The target was the valyl-tRNA synthetase modifier, or possibly one domain of it. Its site was a mostly helical surface, with a hydrophobic stretch of leucine, isoleucine, valine and aromatic residues among polar and charged ones.

Target sequence: MQCLTHVMKLVAVLSTLLYLSNPLAASLVVDENYCNGVALIAHATAEARQRKTPILQWEENLRSLKGYGVKNKDNVLYNVLPAAIKEVHVVYSRRQSPRDAYVTSFKTCMDNNYGKAVVVK

The starting design was a two-helix minibinder of 65 residues: MKKSPERERLLAALAELDEAGAEVERTGSAEARRALASVRKRVFAQFREVFKEMNEELREILRSA

Structure prediction before any mutation:
């Protein structure tokens, strides 16, 4: 029994070390600042909807930011934009207020993605 | 959401992006495209300022939500 318990602990430690040593080049880990970035764009998205900006125009405005810092994987905006763009349709269709969009987006990001590596395509 | 200068400047820049994008759509002019490019640079700069810091006020909002 005790030998099996030690083996299980060793496997858990080795699995953690293997995960941490995964060669993901230039990846960002989701943290509070990342989720704040996503949420602030969700806030701005709700403001764009209140201004009656067509959703496709707003999506293009956000996508147009992608070229700035594209060669620097440490660029915060480069890593946040894909996630923020995915939320545009939800914010528009639910007609969220800017505060509701911010709070919901931040909470969802923290609940679901905190600590995970950002995969940027 | 607590008001901080960095957040307010970022949100203002994103509203400017919307206005500049609409002007490019309306006119298609080179002047409008240059203005849009300038606004994009400001959005990037303001986002870097916000992202560098996490503040206690954001954490308080999370606890009260």
């Amino acid at each position: 029994m005790q030998c099996l318990t030690h083996v299980m602990k060793l496997v858990a430690v080795l699995s953690t070390l293997l995960y941490l040593s995964n060669p993901l080049a230039a990846s960002l880990v989701v943290d509070e600042n990342y989720c704040n970035g996503v949420a602030l764009i969700a806030h701005a998205t709700a403001e764009a909807r209140q201004r009656k900006t067509p959703i496709l125009q707003w999506e293009e405005n956000l996508r147009s930011l992608k070229g700035y810092g594209v060669k620097n994987k440490d660029n915060v905006l480069y890593n946040v934009l894909p996630a923020a763009i995915k939320e545009v349709h939800v914010v528009y269709s639910r007609r969220q207020s800017p505060r509701d969009a911010y709070v919901t987006s931040f909470k969802t990001c923290m609940d679901n993605n905190y600590g995970k590596a950002v995969v940027v395509k | 959401m607590k008001k901080s200068p960095e957040r307010e400047r970022l949100l203002a820049a994103l509203a400017e992006l919307d206005e500049a994008g609409a002007e490019v759509e309306r006119t298609g002019s080179a002047e409008a495209r240059r203005a849009l490019a300038s606004v994009r640079k400001r959005v990037f700069a303001q986002f870097r300022e916000v992202f560098k810091e996490m503040n206690e006020e954001l954490r308080e909002i999370l606890r009260s939500a």

All structures and outcomes here were computed, and none was tested at the bench. Each round made replacements in the template, the best design so far. Replaced and introduced residues are always the binder's, and the partners they touch are the target's.

Round 1 tried D18H. Asp18, on the first helix, made a salt bridge with target Arg51, hydrogen-bonded to Thr53 and leaned on Trp58. Should D18H be adopted, the prediction ran, the target would be held far more weakly. The variant could not be placed reliably, so it is only an inference that the ring fitted poorly where a short polar group had sat.

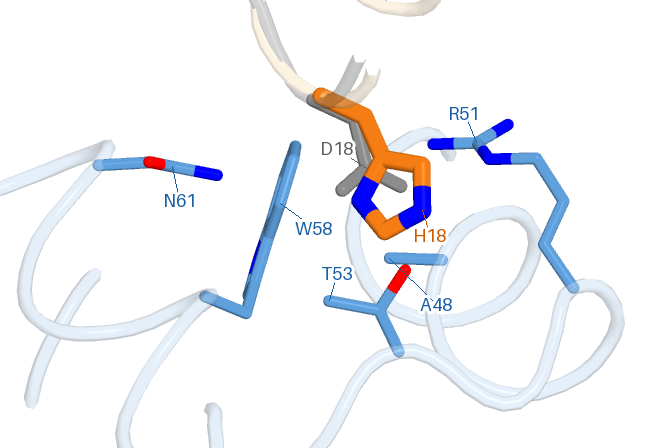
D18H laid onto the earlier pose, with the old side chain gray, the new one orange, and target Arg51, Thr53 and Trp58 blue. Here and below, any dashes link polar atoms that lie close in one sampled model; a bond that most other predictions lack is treated as absent in the text.

Round 2 combined L10F, L36R and F47Y. Leu10 touched target Leu40; on the second helix, Leu36 had no steady partner and Phe47 lay against Gly37, Ile41, Val76, Leu77 and Val80. The trio greatly improved predicted binding and became the template. Phe10 reached Leu40, Ile41 and Leu77, Tyr47 kept Gly37, Val76 and Leu77, and Arg36 stayed free. Fuller coverage of the hydrophobic stretch by Phe10 was a plausible reason, though no replacement was isolated.

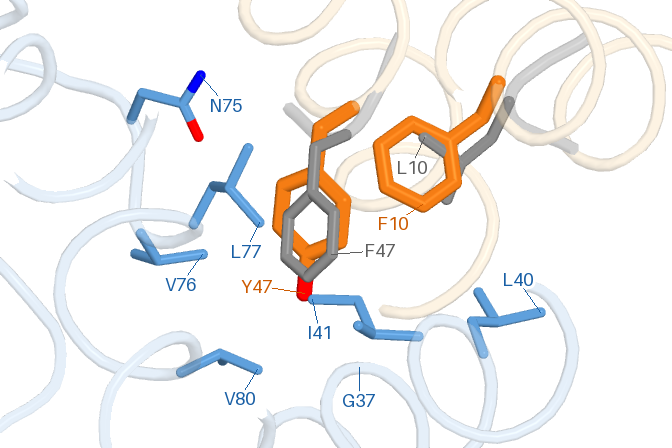
F47Y and L10F with target Gly37, Leu40, Ile41, Val76 and Leu77.

Round 3 made L62Y near the binder's C-terminus, where Leu62 now had no lasting contact. If L62Y was introduced, binding was expected to improve, and it was carried forward. Tyr62 found no steady partner either, and although binder Met1 settled against target Leu40, the contacts did not explain the gain.

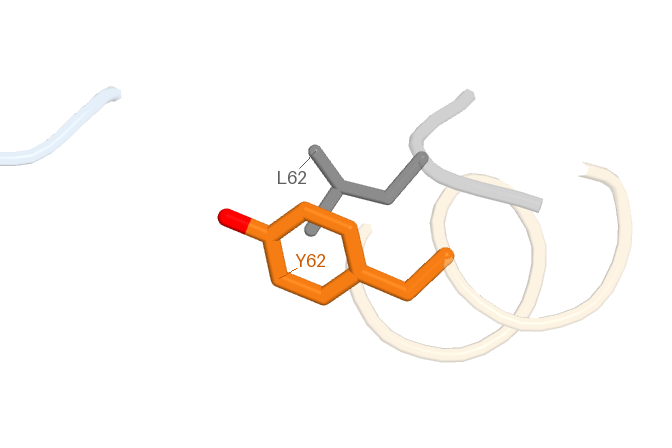
L62Y, with no target residue near enough to draw.

Round 4 tested F44H on the second helix, where Phe44 nestled among target Leu65, Tyr68, Gly69, Asp74 and Leu77. In the mutant, modelled binding was roughly preserved, and the template stood. His44 lay against Leu77 and Tyr78 and hydrogen-bonded to Asn75 and the Leu65 backbone. A flat ring with new polar bonds may have offset the lost hydrophobic contact.

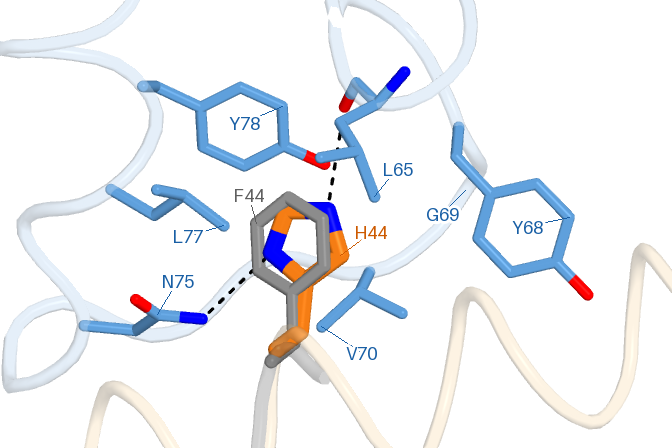
F44H with target Leu65, Tyr68, Asn75, Leu77 and Tyr78.

Round 5 paired K3F with L17F. Lys3, in the N-terminal loop, had no steady partner, and Leu17, on the first helix, touched target Asn61 and Leu65. Once both were introduced, the design became a tighter predicted binder and the new template. Phe3 rested on Leu40, His43 and Tyr102, while Phe17 kept the leucine's partners. Binder Arg36 and Arg40 gained hydrogen bonds to target Asn61 and Ser64, respectively. An aromatic anchor for the loop may have helped, but the credit belonged to the pair.

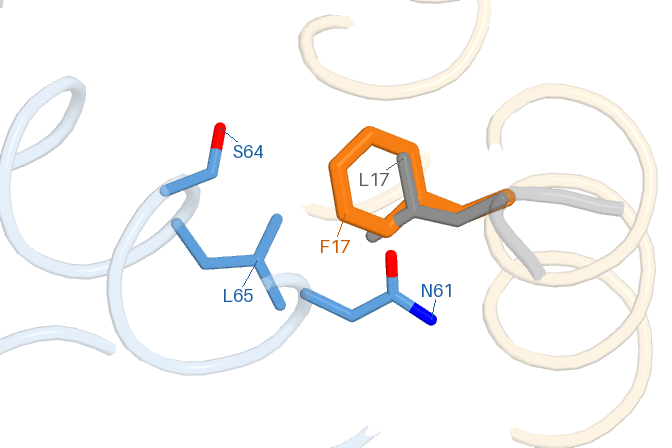
L17F with target Asn61, Ser64 and Leu65.

Round 6 brought A15W and D18E. Ala15 only grazed target Arg51, while Asp18 engaged Arg51, Thr53, Trp58 and now Asn61. The double replacement reduced computed affinity and was dropped. Trp15 covered Ala48, Arg51 and Trp58; Glu18 touched Trp58 and Asn61 and bonded to Gln57, but lost the salt bridge and the aspartate's hydrogen bonds. Either the longer acid or its bulky neighbour could have upset that network.

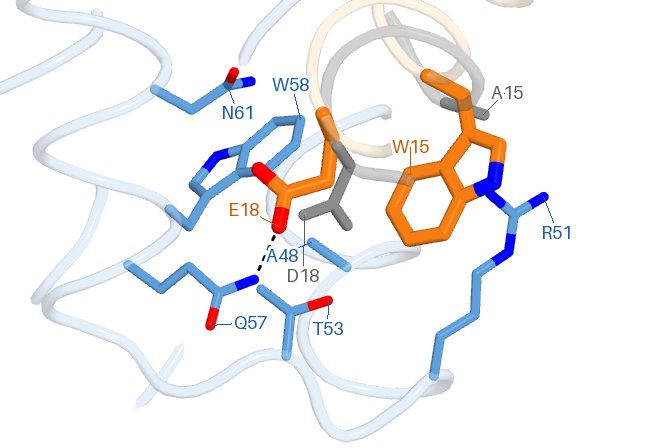
D18E and A15W with target Arg51, Thr53, Gln57 and Trp58.

Round 7 tried F10Y and F44W. Phe10 touched target Leu40, Ile41 and Leu77, and Phe44 touched Leu65, Tyr68, Gly69 and Leu77. Should both be adopted, a weaker hold was predicted, so neither was kept. Trp44 added Asn75, Tyr78 and a bond to the Leu65 backbone, whereas Tyr10 retained only Leu40. The hydroxyl perhaps suited that greasy patch poorly, though the indole's bulk could also have cost something.

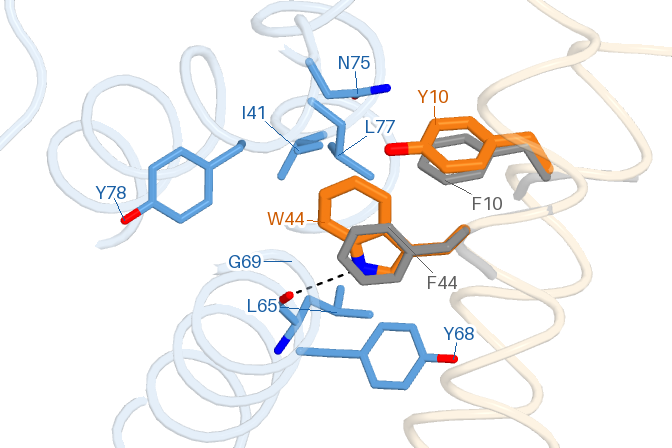
F44W and F10Y with target Ile41, Leu65, Tyr68 and Leu77.

Round 8 made L14E and F17L on the first helix. Leu14 brushed target Ala44, Trp58 and Leu65, and Phe17 lay on Asn61 and Leu65. The pair sharply weakened predicted binding and was discarded. No trustworthy pose emerged, but burying a carboxylate among nonpolar residues seemed the likeliest problem.

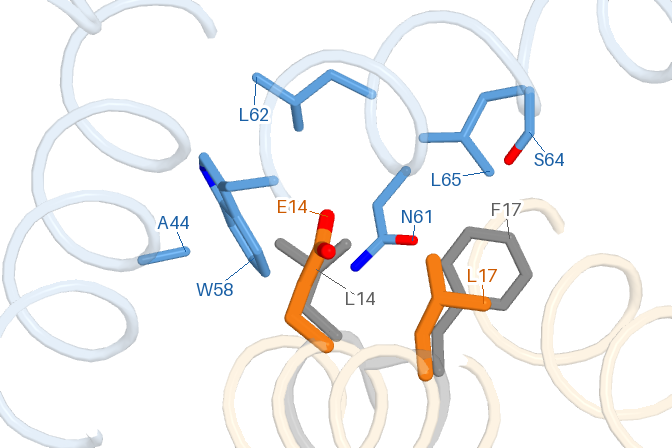
L14E and F17L with target Ala44, Trp58, Asn61 and Leu65.

Round 9 applied D18I to the aspartate that bonded to target Arg51, Thr53 and Asn61. If D18I was introduced, binding was expected to weaken, so Asp18 stayed. Ile18 sat against Glu47, Ala48 and Trp58 instead. Its side chain could not hydrogen-bond, which probably accounted for the loss.

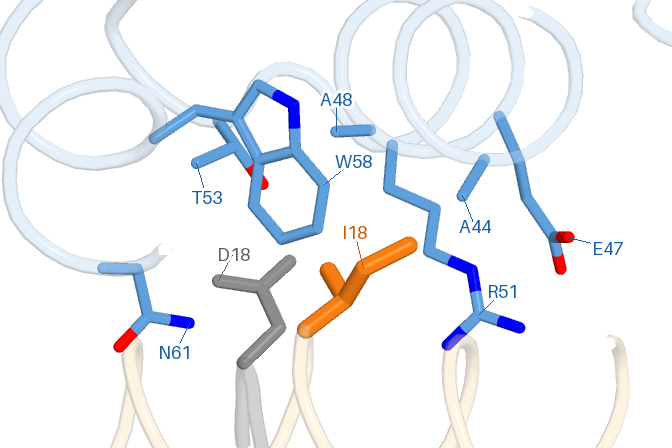
D18I with target Glu47, Ala48, Arg51, Thr53 and Trp58.

Round 10 changed the second helix with F44G, Y47Q and L58V. Phe44 and Tyr47 covered the patch around target Leu65, Val76 and Leu77, and Leu58 touched Glu32. The mutant's modelled binding was diminished, and it was set aside. Gly44 had no steady contact, Gln47 bonded to Asn75 and the backbone of Val76 and Leu77, and Val58 met Tyr102 and Phe106. The new bonds apparently could not repay the loss of both rings.

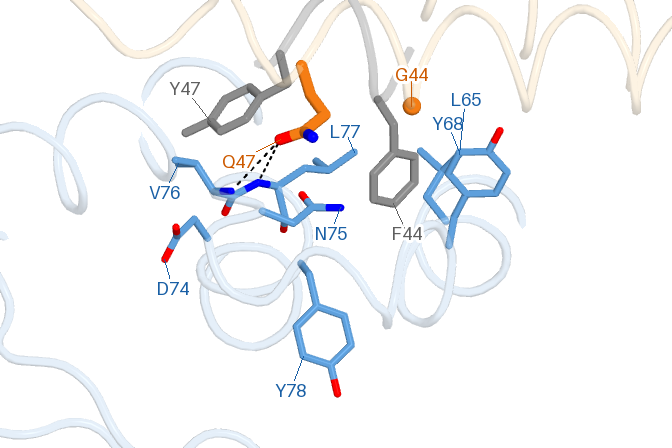
Y47Q and F44G with target Leu65, Tyr68, Asn75, Val76 and Leu77.

Round 11 combined E6A, F17L and M54S. Glu6, on the first helix, was unengaged, Phe17 touched target Asn61 and Leu65, and Met54, on the second, touched Asn33 and Asn36. Once these were introduced, the binder was predicted to be neither clearly tighter nor weaker, and the template remained. Leu17 kept the same partners, while Ala6 and Ser54 had none. This tolerance of F17L pointed toward K3F in round 5 and L14E in round 8 as the influential changes.

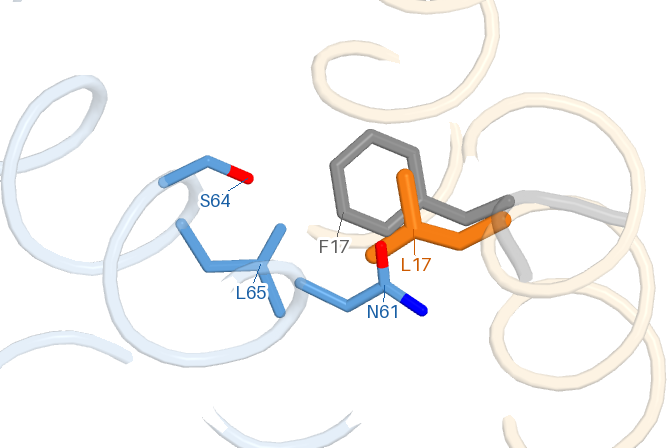
F17L with target Asn61, Ser64 and Leu65.

Round 12 paired F10V with L58N. Phe10 spanned target Leu40, Ile41 and Leu77, and Leu58 rested on Glu32. These replacements lowered predicted affinity and were not retained. Val10 reached only Leu40, while Asn58 hydrogen-bonded to target Asn36 and Tyr102 and touched Phe106. Valine was probably too short to span the patch, although the asparagine may have contributed.

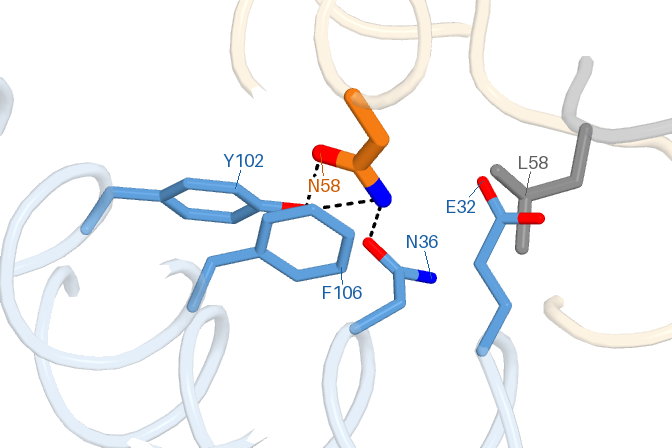
L58N, with the old binder laid onto the new pose, beside target Glu32, Asn36, Tyr102 and Phe106.

Round 13 tried F3I, E25R and V43I. Phe3 lay on target Leu40, His43 and Tyr102, Glu25 on the first helix skimmed Gln57, and Val43 on the second touched Leu65. Should the set be adopted, the target was expected to be held more weakly, so the template stood. Arg25 met Gln57 and Ile43 kept Leu65, but Ile3 had no steady partner, again suggesting that the loop's ring mattered.

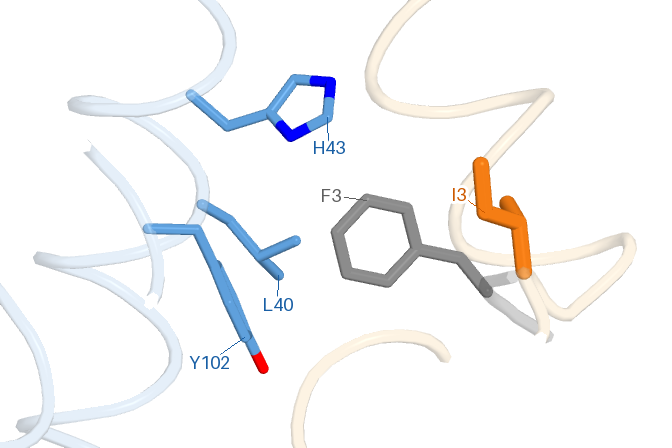
F3I with target Leu40, His43 and Tyr102.

Round 14 made K41A and F51V on the second helix, where Lys41 touched target Tyr68 and Phe51 touched Val76. The pair had essentially no effect on computed binding and was not carried forward. Ala41 scarcely reached Tyr68, and Val51 still met Val76. Neither position seemed to need a large side chain.

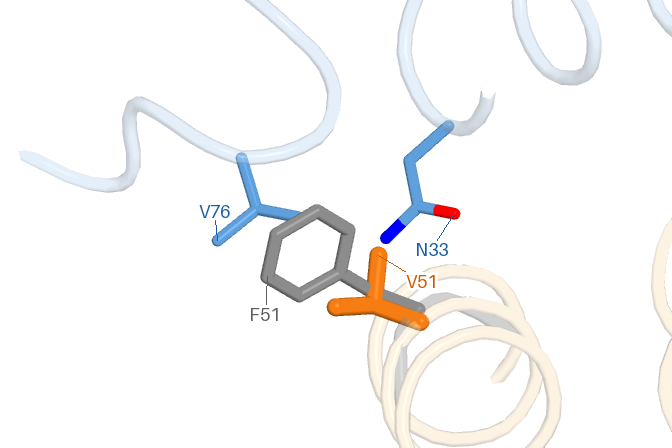
F51V with target Asn33 and Val76.

Round 15 brought F3K, R7M and R36L. Phe3 covered target Leu40, His43 and Tyr102, Arg7 on the first helix touched Leu40, and Arg36 bonded to Asn61. If all were introduced, binding was predicted to weaken, and none was kept. Lys3 touched only His43, Met7 kept Leu40, Leu36 was disengaged, and binder Arg40 lost its bond to target Ser64. Either the missing ring or the missing hydrogen bonds could have been responsible.

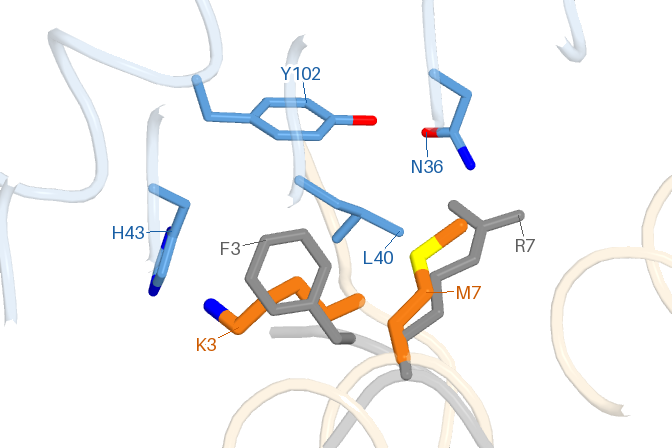
F3K and R7M with target Leu40, His43 and Tyr102.

Round 16 paired D18N with R36N. Both old residues hydrogen-bonded to target Asn61, and Asp18 also engaged Arg51, Thr53 and Trp58. In this mutant, predicted binding was diminished, leaving the template unchanged. Asn18 kept Thr53 and Trp58, binder Asn36 had no steady partner, and binder Arg40 again let go of target Ser64. The thinner polar network was a likely cause.

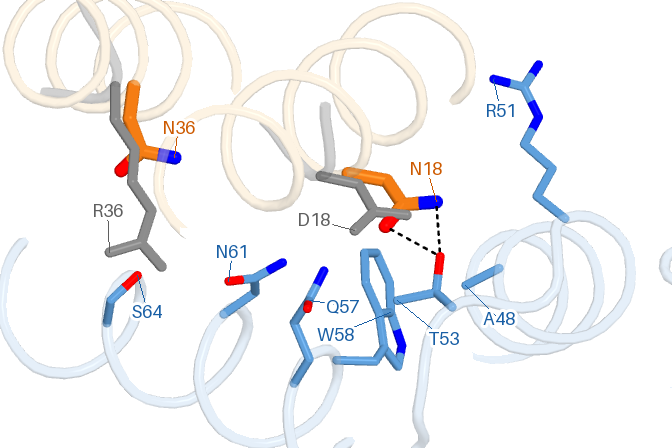
D18N and R36N with target Arg51, Thr53, Trp58, Asn61 and Ser64.

Round 17 tested R7K, where Arg7 lay along target Leu40. Once R7K was introduced, the modelled binder was about as tight as before, and Arg7 stayed. Lys7 made the same contact, presumably because either aliphatic stem could serve.

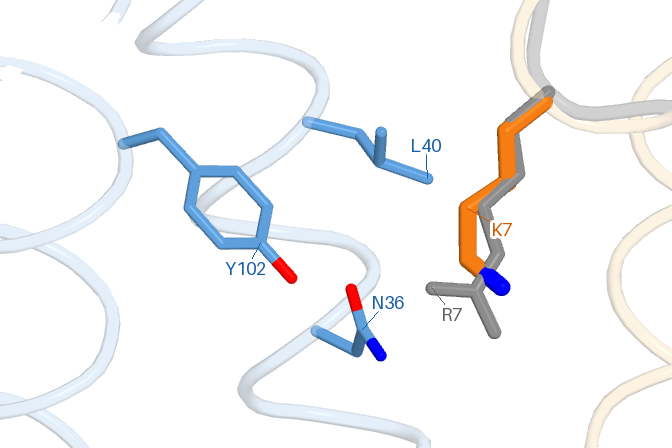
R7K with target Asn36, Leu40 and Tyr102.

Round 18 applied F44Q to the ring seated among target Leu65, Tyr68, Gly69 and Leu77. The replacement reduced predicted affinity and was dropped. Gln44 bonded to the Leu65 backbone, as histidine had, but lacked its packing, and binder Arg40 and Lys41 slipped off target Tyr68. That hydrogen bond apparently could not stand in for a ring.

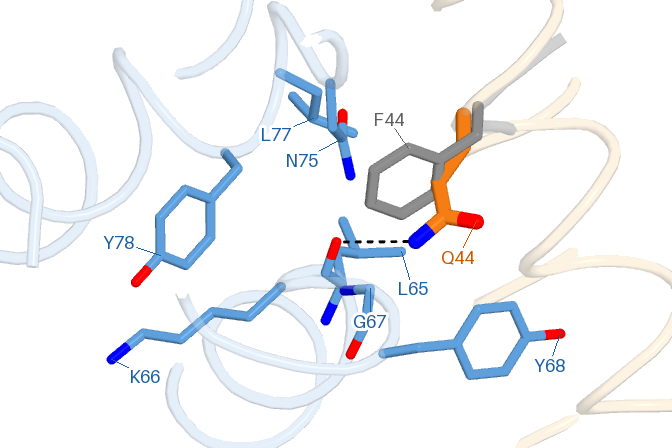
F44Q with target Leu65, Tyr68, Asn75 and Leu77.

Round 19 tried D18N alone, at the aspartate bonded to target Arg51, Thr53 and Asn61. Should D18N be adopted, the target was predicted to be held about equally tightly, and the template stood. Asn18 lost the salt bridge but kept Trp58 and the hydrogen bonds to Thr53 and Asn61. Size and hydrogen bonding thus seemed more important than charge, and the loss in round 16 probably came from R36N or the combination.

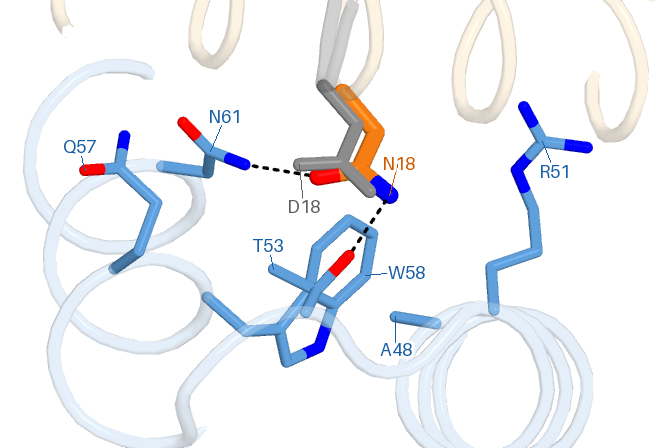
D18N with target Arg51, Thr53, Trp58 and Asn61.

The best design overall was the template from round 5, carrying K3F, L10F, L17F, L36R, F47Y and L62Y. Its interface was confidently modelled, and its predicted binding was far better than the start's.

Final sequence: MKFSPERERFLAALAEFDEAGAEVERTGSAEARRARASVRKRVFAQYREVFKEMNEELREIYRSA

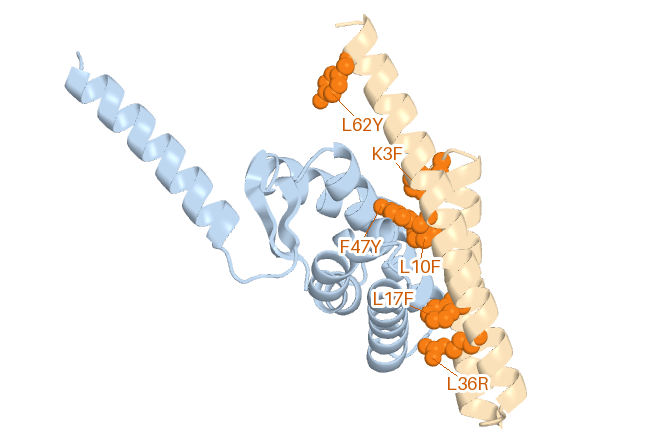
The whole final complex, with the target pale blue, the binder pale orange, and side chains that differ from the start as orange spheres.

The predictions favored a binder that laid aromatic rings along the target's hydrophobic stretch: Phe3 on Leu40, His43 and Tyr102, Phe10 across Leu40, Ile41 and Leu77, Phe44 by Leu65 and Tyr68, and Tyr47 by Val76 and Leu77. Of these binder positions only 44 was tested alone, accepting histidine but not glutamine. They also favored a short hydrogen-bonding residue, aspartate or asparagine, at binder position 18, facing target Thr53 and Asn61, probably supported by binder Arg36 and Arg40. Tyr62 was preferred for no visible reason, while binder positions 6, 7, 17, 41, 51 and 54 tolerated smaller side chains. The changes to avoid, by these predictions, were a bulkier or nonpolar residue at 18, removal of the rings, and probably a hydroxyl on the ring at 10 or an acid at 14.